Target, a PCYCGC motif-containing (lipo)protein from Chloroflexota, or possibly one domain of it: MPAEVQAAGARTQEAYRFAVANRAAAEQVPCYCGCVGLGHVSSYDCYVSEAQADGTLVFDFHAVNCTVCVDITQDQMWLLDGGTSPELIRAYMERHYAAFGPPTPLTAGAAGEMPAMSEH

Starting antibody Fv: VH: EVQLQQSGVELVRAGSSVKMSCKASGYTFTSYFVNWVKQRPGQGLEWIGYNLPLNGYTTYNEKFKGKTTLTVDKSSNTAYMQLRSLTSEDSAVYFCARGDDEGPSLVFAYWGQGTTLTVSS VL: DIQMTQIPSSLSASLGDRVSISCRASQDISKFLNWYQQKPDGTIKLLIYFANRLQSGVPSRFSGSGSGTDYSLTISNLEQEDIATYFCQQDAGDPVTFGGGTKLEIK

Here is the predicted structure of the unmutated complex.
Amino acid sequence: MPAEVQAAGARTQEAYRFAVANRAAAEQVPCYCGCVGLGHVSSYDCYVSEAQADGTLVFDFHAVNCTVCVDITQDQMWLLDGGTSPELIRAYMERHYAAFGPPTPLTAGAAGEMPAMSEH
Amino acid sequence: EVQLQQSGVELVRAGSSVKMSCKASGYTFTSYFVNWVKQRPGQGLEWIGYNLPLNGYTTYNEKFKGKTTLTVDKSSNTAYMQLRSLTSEDSAVYFCARGDDEGPSLVFAYWGQGTTLTVSS
Amino acid sequence: DIQMTQIPSSLSASLGDRVSISCRASQDISKFLNWYQQKPDGTIKLLIYFANRLQSGVPSRFSGSGSGTDYSLTISNLEQEDIATYFCQQDAGDPVTFGGGTKLEIK
């Protein structure tokens, strides 16, 4: 973990570890912190800006100072622990985070995800 | 310590309006929803809506649209609820409430003490 | 709106007893179900969220269970301070809604 992440609180460090270990899960969830303006397409992009072919990760430090980003990831972790489907997790995120800003757009048609959330 | 201190008892006439307050302390006021909940005597609880002080975003239970206006004053860390065109149906205790520090926003971890409203004819 | 039905509306029990309160939703709420305690002085406190997760500072004699439409709050080893009215609440749908409450008295 980069020094910037190690200097962050336990909740933030835990969220970074989750995103690194669970890329597919993190990519299924939008972020609502305004990071769509940075070109982010999912919650994953708040933690990792690039995953290189040799397995090297280029971390994004946006989440170090983003309470909304970390809260979304923490909520995803306990919802997954409770067995909540990706569709219901995304519905939860909209219910609880839409007030903060527009969602990242998520890639349309991502496997096992919410066709109804992104399309009719 | 998170605290939500509500304004005192209100006795008002039917047809008038009332504005009650919820003063927040012990946390970053702009970062959390302020929810409002109605409790009529001997009855259950009804969620009215919330305001996010950060940006003024407000959501109402459809049942309370037209009856209520939710506002905030960021400089005083105070949320307000105004009820208009009062009837006896509006007589109740009204609570403000907030989600947990690190949890769902519509799971109410902190509650004010309530404001009792009595509407007389 | 999602209707929440609590049973019983009141109950009376003895110190040390184990009691359960039922809450049924009019549709699947996927464990988005919370429990609150309202003391006789009117103060309200969160006990359980997401069906079975204990809020910080709440005694372990409180527990929640259930899934789908059917949920319960169980209070073990009743104490005098447990005299209160208990409410369930769903946060699965808009608007969030509460059950009608269960008034608990201790003999």

The site was mostly helical, comprising Arg11 and residues from Asp71 to Phe100. H: and L: mark the binder's heavy and light chains, each numbered sequentially, and unprefixed residues are the target's. All structures and binding effects were computed, so they are plausible estimates rather than measurements.

Initially, heavy-chain CDR1 and CDR2 covered Ala99 and Phe100, while CDR-H3 reached Arg11, Trp78, Tyr92 and His96. The light chain lay against Trp78, Leu79, Gly82 and Tyr92 and hydrogen-bonded to Arg95.

## Step 1

H:Gly103Ser + H:Ser105Ala was predicted to reduce binding. In CDR-H3, H:Gly103 had grazed Asp75, and the H:Ser105 backbone had hydrogen-bonded to His96. The variant could not be placed confidently. Alanine retains that backbone, so altered loop shape was a possible but unconfirmed cause.

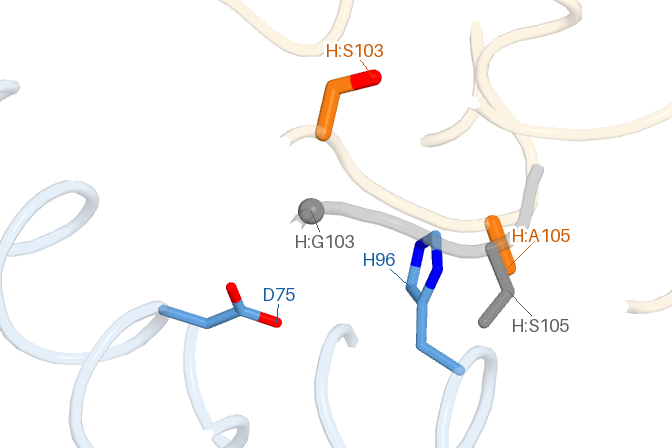
H:Gly103Ser + H:Ser105Ala near Asp75 and His96, with old side chains gray, new ones orange and target residues blue. The close-ups each come from a single predicted structure, whose polar contacts are dashed; the text counts only contacts that most of the models share.

## Step 2

In the model, H:Pro104Thr + L:Arg53Val appeared to leave the binder worse at binding. H:Pro104 had rested against Trp78 and Tyr92, while L:Arg53 in CDR-L2 had lain on Trp78 and hydrogen-bonded to its backbone. No reliable pose emerged. Threonine lacks proline's rigidity and valine lacks arginine's reach, and either could have mattered.

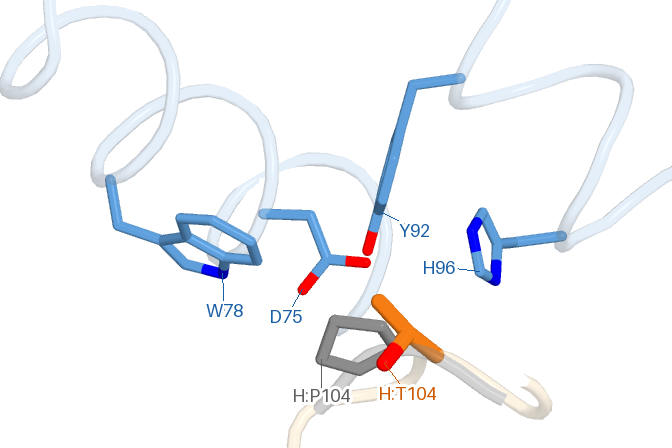
H:Pro104Thr near Trp78 and Tyr92, superimposed on the earlier design's pose.

## Step 3

With H:Glu102Asp + H:Gly103Asp + L:Asp91Glu, the current lead was predicted to be outperformed, and the variant replaced it. The longer L:Glu91 in CDR-L3 kept the backbone hydrogen bond to Arg95 and added one to His96. H:Asp102 preserved the Arg11 salt bridge, and the framework residue L:Tyr49 settled against Trp78.

These gains apparently outweighed placing H:Asp102 and H:Asp103 near the like charges of Asp71 and Asp75, respectively. H:Leu106 also left His96, and L:Arg53 lost its hydrogen bond. No single change could be credited.

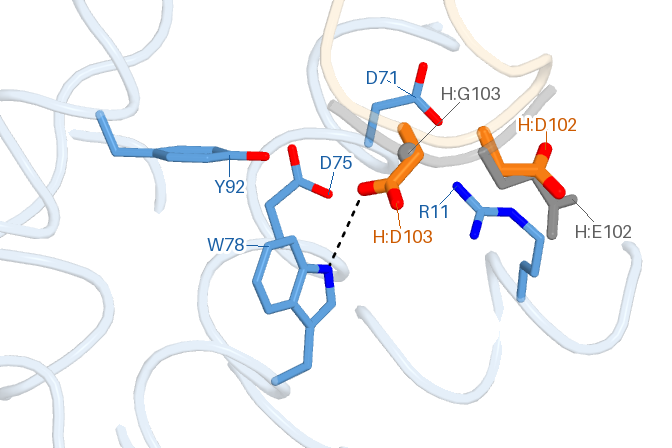
H:Glu102Asp + H:Gly103Asp with Arg11, Asp71 and Asp75.

## Step 4

Following H:Ser31Thr + L:Gly93Asn, the complex showed improved predicted binding, and both changes were kept. H:Thr31 in CDR-H1 only brushed Phe100, as serine had. L:Asn93 lightly touched Arg95, where glycine had made no steady contact, and H:Leu106 now packed against Arg95. Better enclosure of that arginine may have helped.

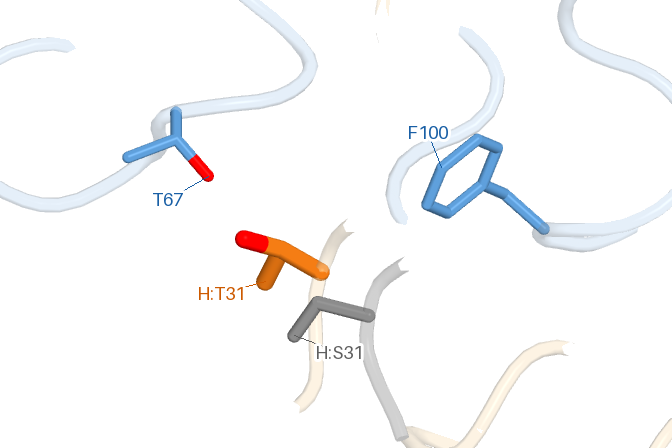
H:Ser31Thr with Thr67 and Phe100.

## Step 5

H:Val107Arg yielded a binder expected to grip more firmly, and it became the current lead. This CDR-H3 position traded glancing contacts with Tyr92 and His96 for one with Trp78, which did little to explain the gain. The positive charge might have offset nearby acidic groups, although no salt bridge was seen.

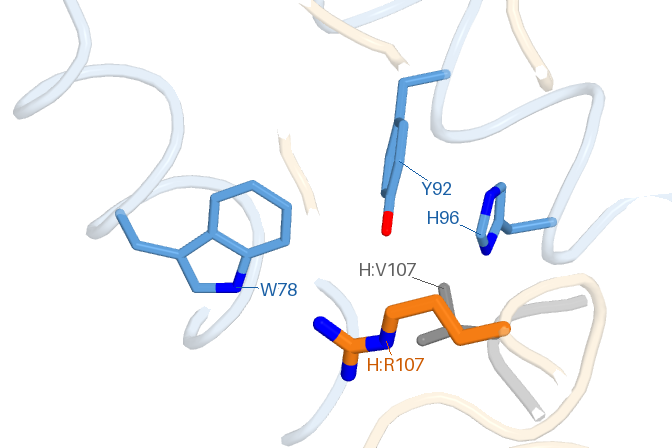
H:Val107Arg with Trp78, Tyr92 and His96.

## Step 6

H:Phe33Asn + H:Tyr57Ile was predicted to reduce binding sharply. H:Phe33 had covered Ala99 and Phe100, and H:Tyr57 had packed against Ala99. The variant had no dependable pose. Removing both rings and introducing a polar amide plausibly left this hydrophobic patch poorly covered.

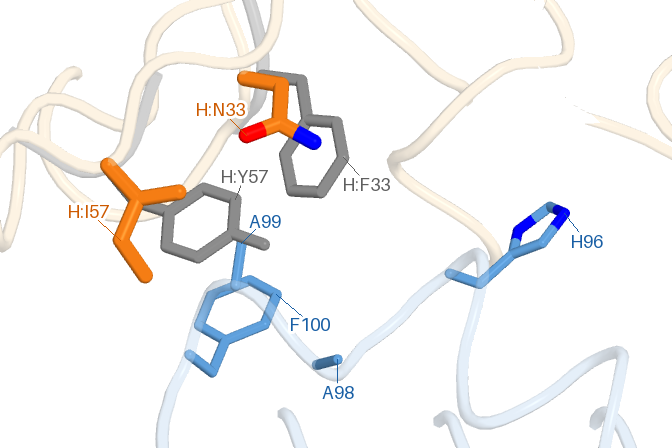
H:Phe33Asn + H:Tyr57Ile near Ala99 and Phe100, superimposed on the earlier design's pose.

## Step 7

H:Pro104Leu + L:Arg53Lys appeared to leave the modelled binder much worse at binding. By now H:Pro104 sat against Tyr97 and Phe100, with L:Arg53 still on Trp78. The variant's placement was uncertain. As in step 2, preserving hydrophobicity or charge seemed no substitute for the proline ring or flat guanidinium group, but their effects were never separated.

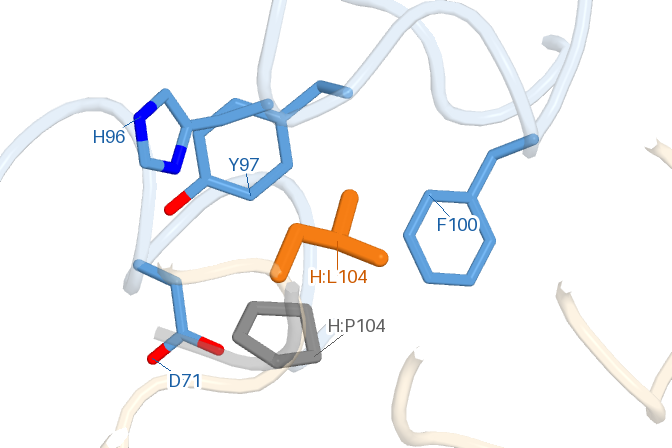
H:Pro104Leu with His96, Tyr97 and Phe100.

## Step 8

Against H:Leu54Thr + H:Asn55Ser + L:Ser30Gly, the current lead was predicted to remain by far the better binder. In CDR-H2, H:Thr54 lost leucine's faint contact with Phe100, and H:Ser55, perhaps too short, lost asparagine's hydrogen bond to the Ala99 backbone. L:Gly30 skimmed Leu88 as before.

H:Ser105 also lost its bond to the His96 backbone, and H:Leu106 left Arg95 and His96. New contacts from L:Phe32 to Thr84 and from L:Arg53 to the Trp78 backbone apparently did not compensate.

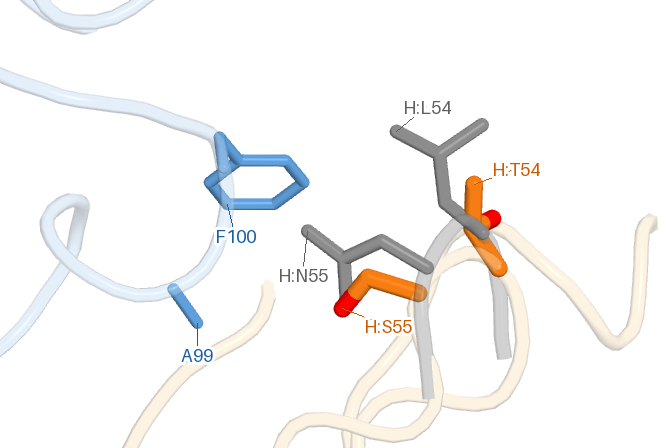
H:Leu54Thr + H:Asn55Ser with Ala99 and Phe100.

## Step 9

After H:Leu54Tyr + H:Asp103Ser + L:Glu91Asp, computed binding was severely impaired. In the current lead, H:Asp103 had come to pack against His96 and hydrogen-bond to it and Tyr92. Serine bonded to Asp75 instead, and the shorter L:Asp91 kept Arg95 but lost His96. H:Tyr54, like leucine, scarcely reached Phe100.

The bond from H:Ser105 to the His96 backbone and the packing of H:Leu106 on Arg95 also disappeared. The network around His96 thus seemed worth more than relieving repulsion from Asp75.

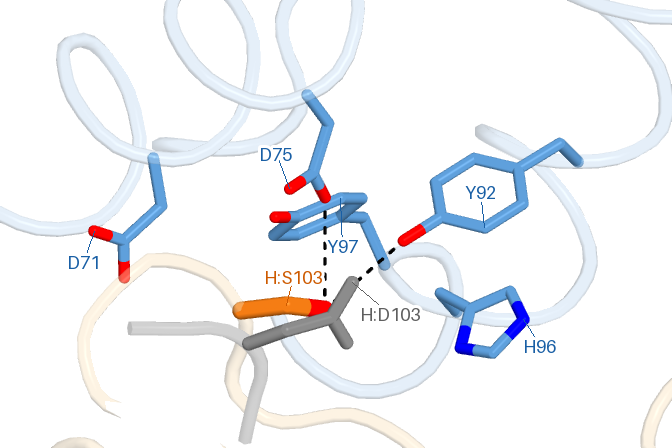
H:Asp103Ser with Asp75, Tyr92 and His96.

## Step 10

H:Phe33Leu gave a binder predicted to grip about as firmly as the current lead, which was retained. Leucine merely grazed Ala99, whereas phenylalanine had packed against Ala99 and Phe100. The ring therefore seemed dispensable when a hydrophobic residue replaced it and H:Tyr57 remained.

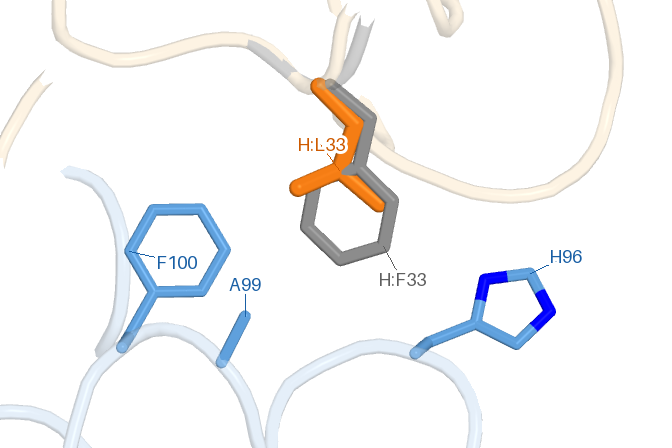
H:Phe33Leu with Ala99 and Phe100.

## Step 11

The prediction for H:Leu106Tyr + L:Phe32Leu was a large reduction in binding. H:Tyr106 still packed against Arg95 and His96, but L:Leu32 in CDR-L1 kept Tyr92 while losing Leu79. H:Ser105 lost its bond to the His96 backbone, and H:Arg107 gained a salt bridge to Asp75. Thinner hydrophobic packing or a shifted CDR-H3 could have been responsible.

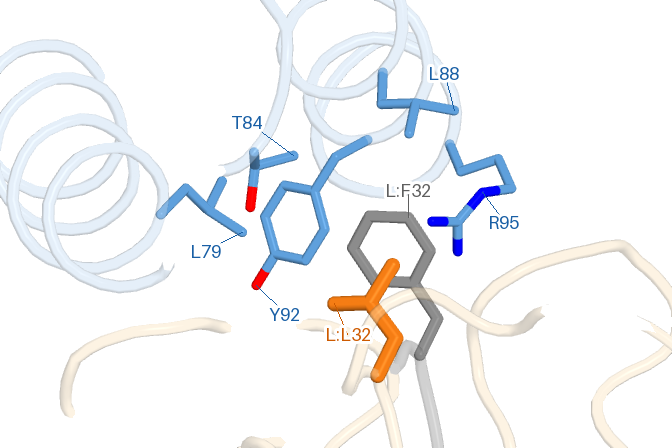
L:Phe32Leu with Leu79 and Tyr92.

## Step 12

In the model, H:Asn55Leu + L:Ser30Asp + L:Arg53Asn left the binder far worse at binding. No trustworthy pose was obtained. Leucine's side chain could not reproduce the H:Asn55 hydrogen bond to Ala99, and asparagine probably offered Trp78 less surface than L:Arg53 had. L:Ser30 had only bordered the nonpolar Leu88, an unlikely partner for aspartate.

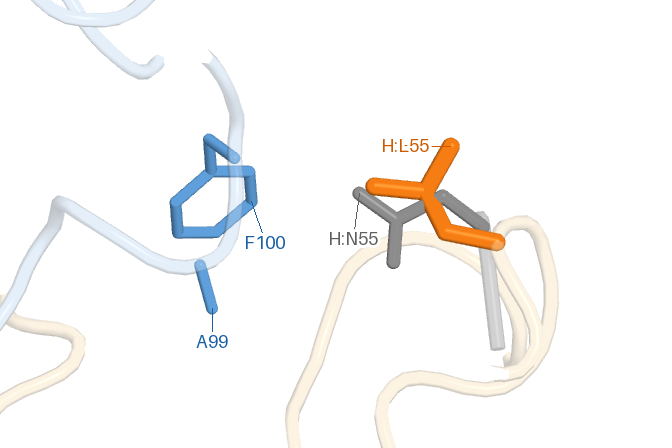
H:Asn55Leu near Ala99 and Phe100, superimposed on the earlier design's pose.

## Step 13

Compared with H:Ser105Tyr, the current lead was expected to stay the better binder. Serine had nestled against His96 and formed hydrogen bonds to it, including to its backbone. Tyrosine packed against Arg95 and His96 without those bonds, while H:Leu106 lost both partners. This isolated change suggested that the bulky ring displaced its neighbour and that a small polar residue fitted better.

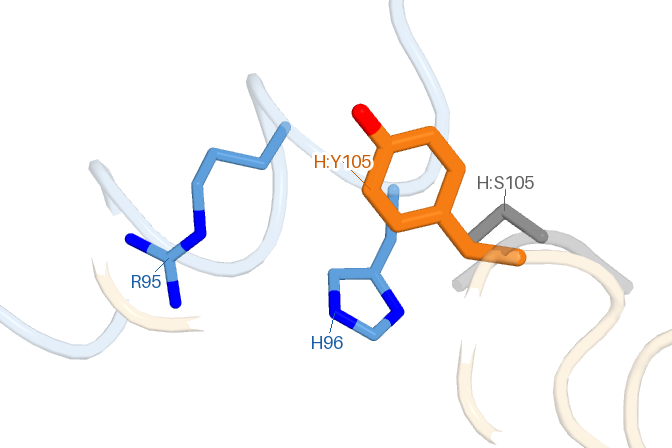
H:Ser105Tyr with Arg95 and His96.

## Step 14

Following H:Leu52Phe + H:Asp103Arg, the complex showed greatly impaired predicted binding. H:Phe52 kept leucine's contacts with Ala99 and Phe100, but H:Phe33 lost Phe100. H:Arg103 gave up the bonds to Tyr92 and His96, lying against Asp71 and near the like-charged Arg11.

The H:Asp102 salt bridge and the H:Ser105 bond to the His96 backbone vanished, although L:Phe32 gained Thr84. Charge reversal may have disorganized the loop despite the acidic surface nearby.

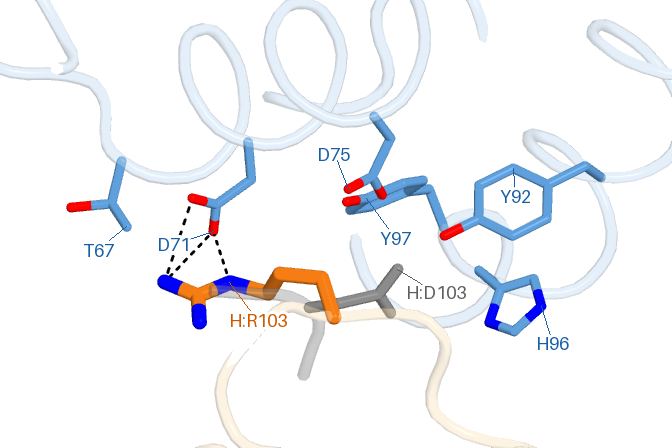
H:Asp103Arg with Asp71, Asp75, Tyr92 and His96.

## Step 15

H:Asn55Glu + L:Ser30Arg + L:Ala92Asp yielded a binder predicted to grip far less firmly. Its position was unresolved. Glutamate could not donate the hydrogen bond that H:Asn55 had made to the Ala99 backbone, a possible cause. The other changes put charges where L:Ser30 had brushed Leu88 and the L:Ala92 backbone had bonded to Arg95, with unknown individual effects.

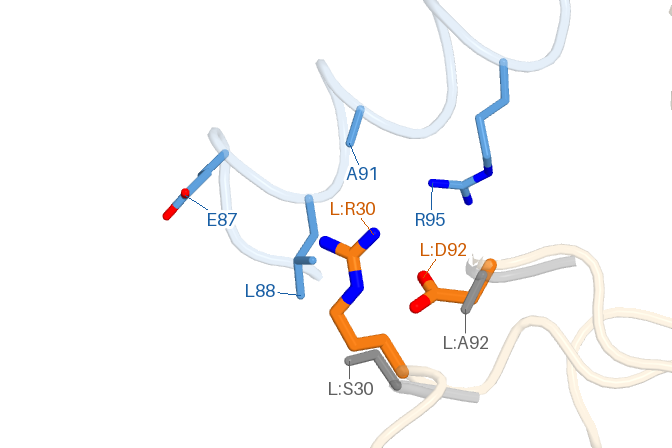
L:Ser30Arg + L:Ala92Asp near Leu88 and Arg95, superimposed on the earlier design's pose.

## Step 16

H:Leu106Ile + L:Phe32Tyr was predicted to weaken binding greatly. H:Leu106 had lain against Arg95 and His96, and L:Phe32 against Leu79 and Tyr92. The variant could not be positioned with confidence. Branching nearer the backbone, or a hydroxyl in a nonpolar contact, may have spoiled the fit.

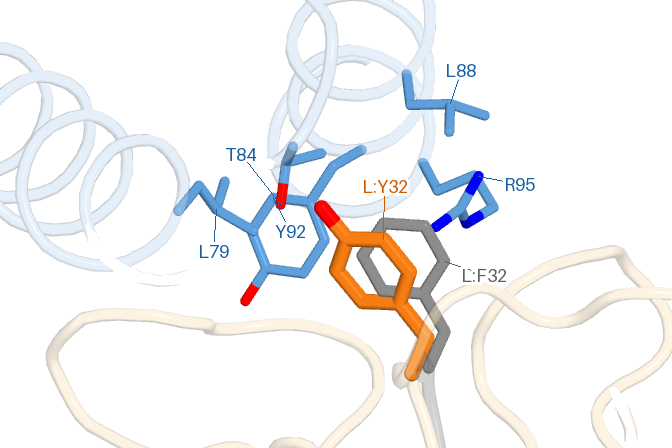
L:Phe32Tyr near Leu79 and Tyr92, superimposed on the earlier design's pose.

## Final design and target preferences

The best design was the lead from step 5: VH: EVQLQQSGVELVRAGSSVKMSCKASGYTFTTYFVNWVKQRPGQGLEWIGYNLPLNGYTTYNEKFKGKTTLTVDKSSNTAYMQLRSLTSEDSAVYFCARGDDDDPSLRFAYWGQGTTLTVSS VL: DIQMTQIPSSLSASLGDRVSISCRASQDISKFLNWYQQKPDGTIKLLIYFANRLQSGVPSRFSGSGSGTDYSLTISNLEQEDIATYFCQQEANDPVTFGGGTKLEIK

It carried H:Ser31Thr + H:Glu102Asp + H:Gly103Asp + H:Val107Arg + L:Asp91Glu + L:Gly93Asn. Its interface was modelled confidently, and its predicted binding was far better than that of the start.

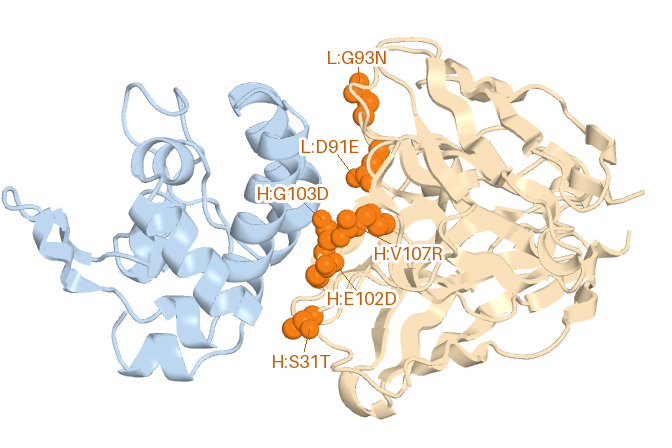
The final complex, with the target pale blue, the binder pale orange and side chains differing from the start as orange spheres.

The predictions favored a polar network centred on His96, with carboxylates at H:103 and L:91 and a small hydroxyl side chain at H:105. Arg95 was held by the L:91 and L:92 backbones and by leucine at H:106, while an acid at H:102 paired with Arg11. Arginine was preferred to valine at H:107.

Around this network, the predictions favored hydrophobic cover. H:Leu52, H:Tyr57 and phenylalanine at H:33, where leucine was tolerated, served the Ala99 and Phe100 patch. H:Pro104 met Tyr97 and Phe100, and the H:Asn55 amide bonded to the Ala99 backbone. L:Phe32, L:Tyr49, L:Phe50 and L:Arg53 covered the surface formed by Trp78, Leu79 and Tyr92, with L:Lys31 bonding to the Gly82 backbone.

The clearest thing to avoid was a bulky ring at H:105. The predictions also disfavored variants that removed the H:103 acid, shortened L:Glu91, or replaced H:Asn55, H:Pro104, H:Leu106, L:Phe32 or L:Arg53, even conservatively, although those changes were only tried in combination.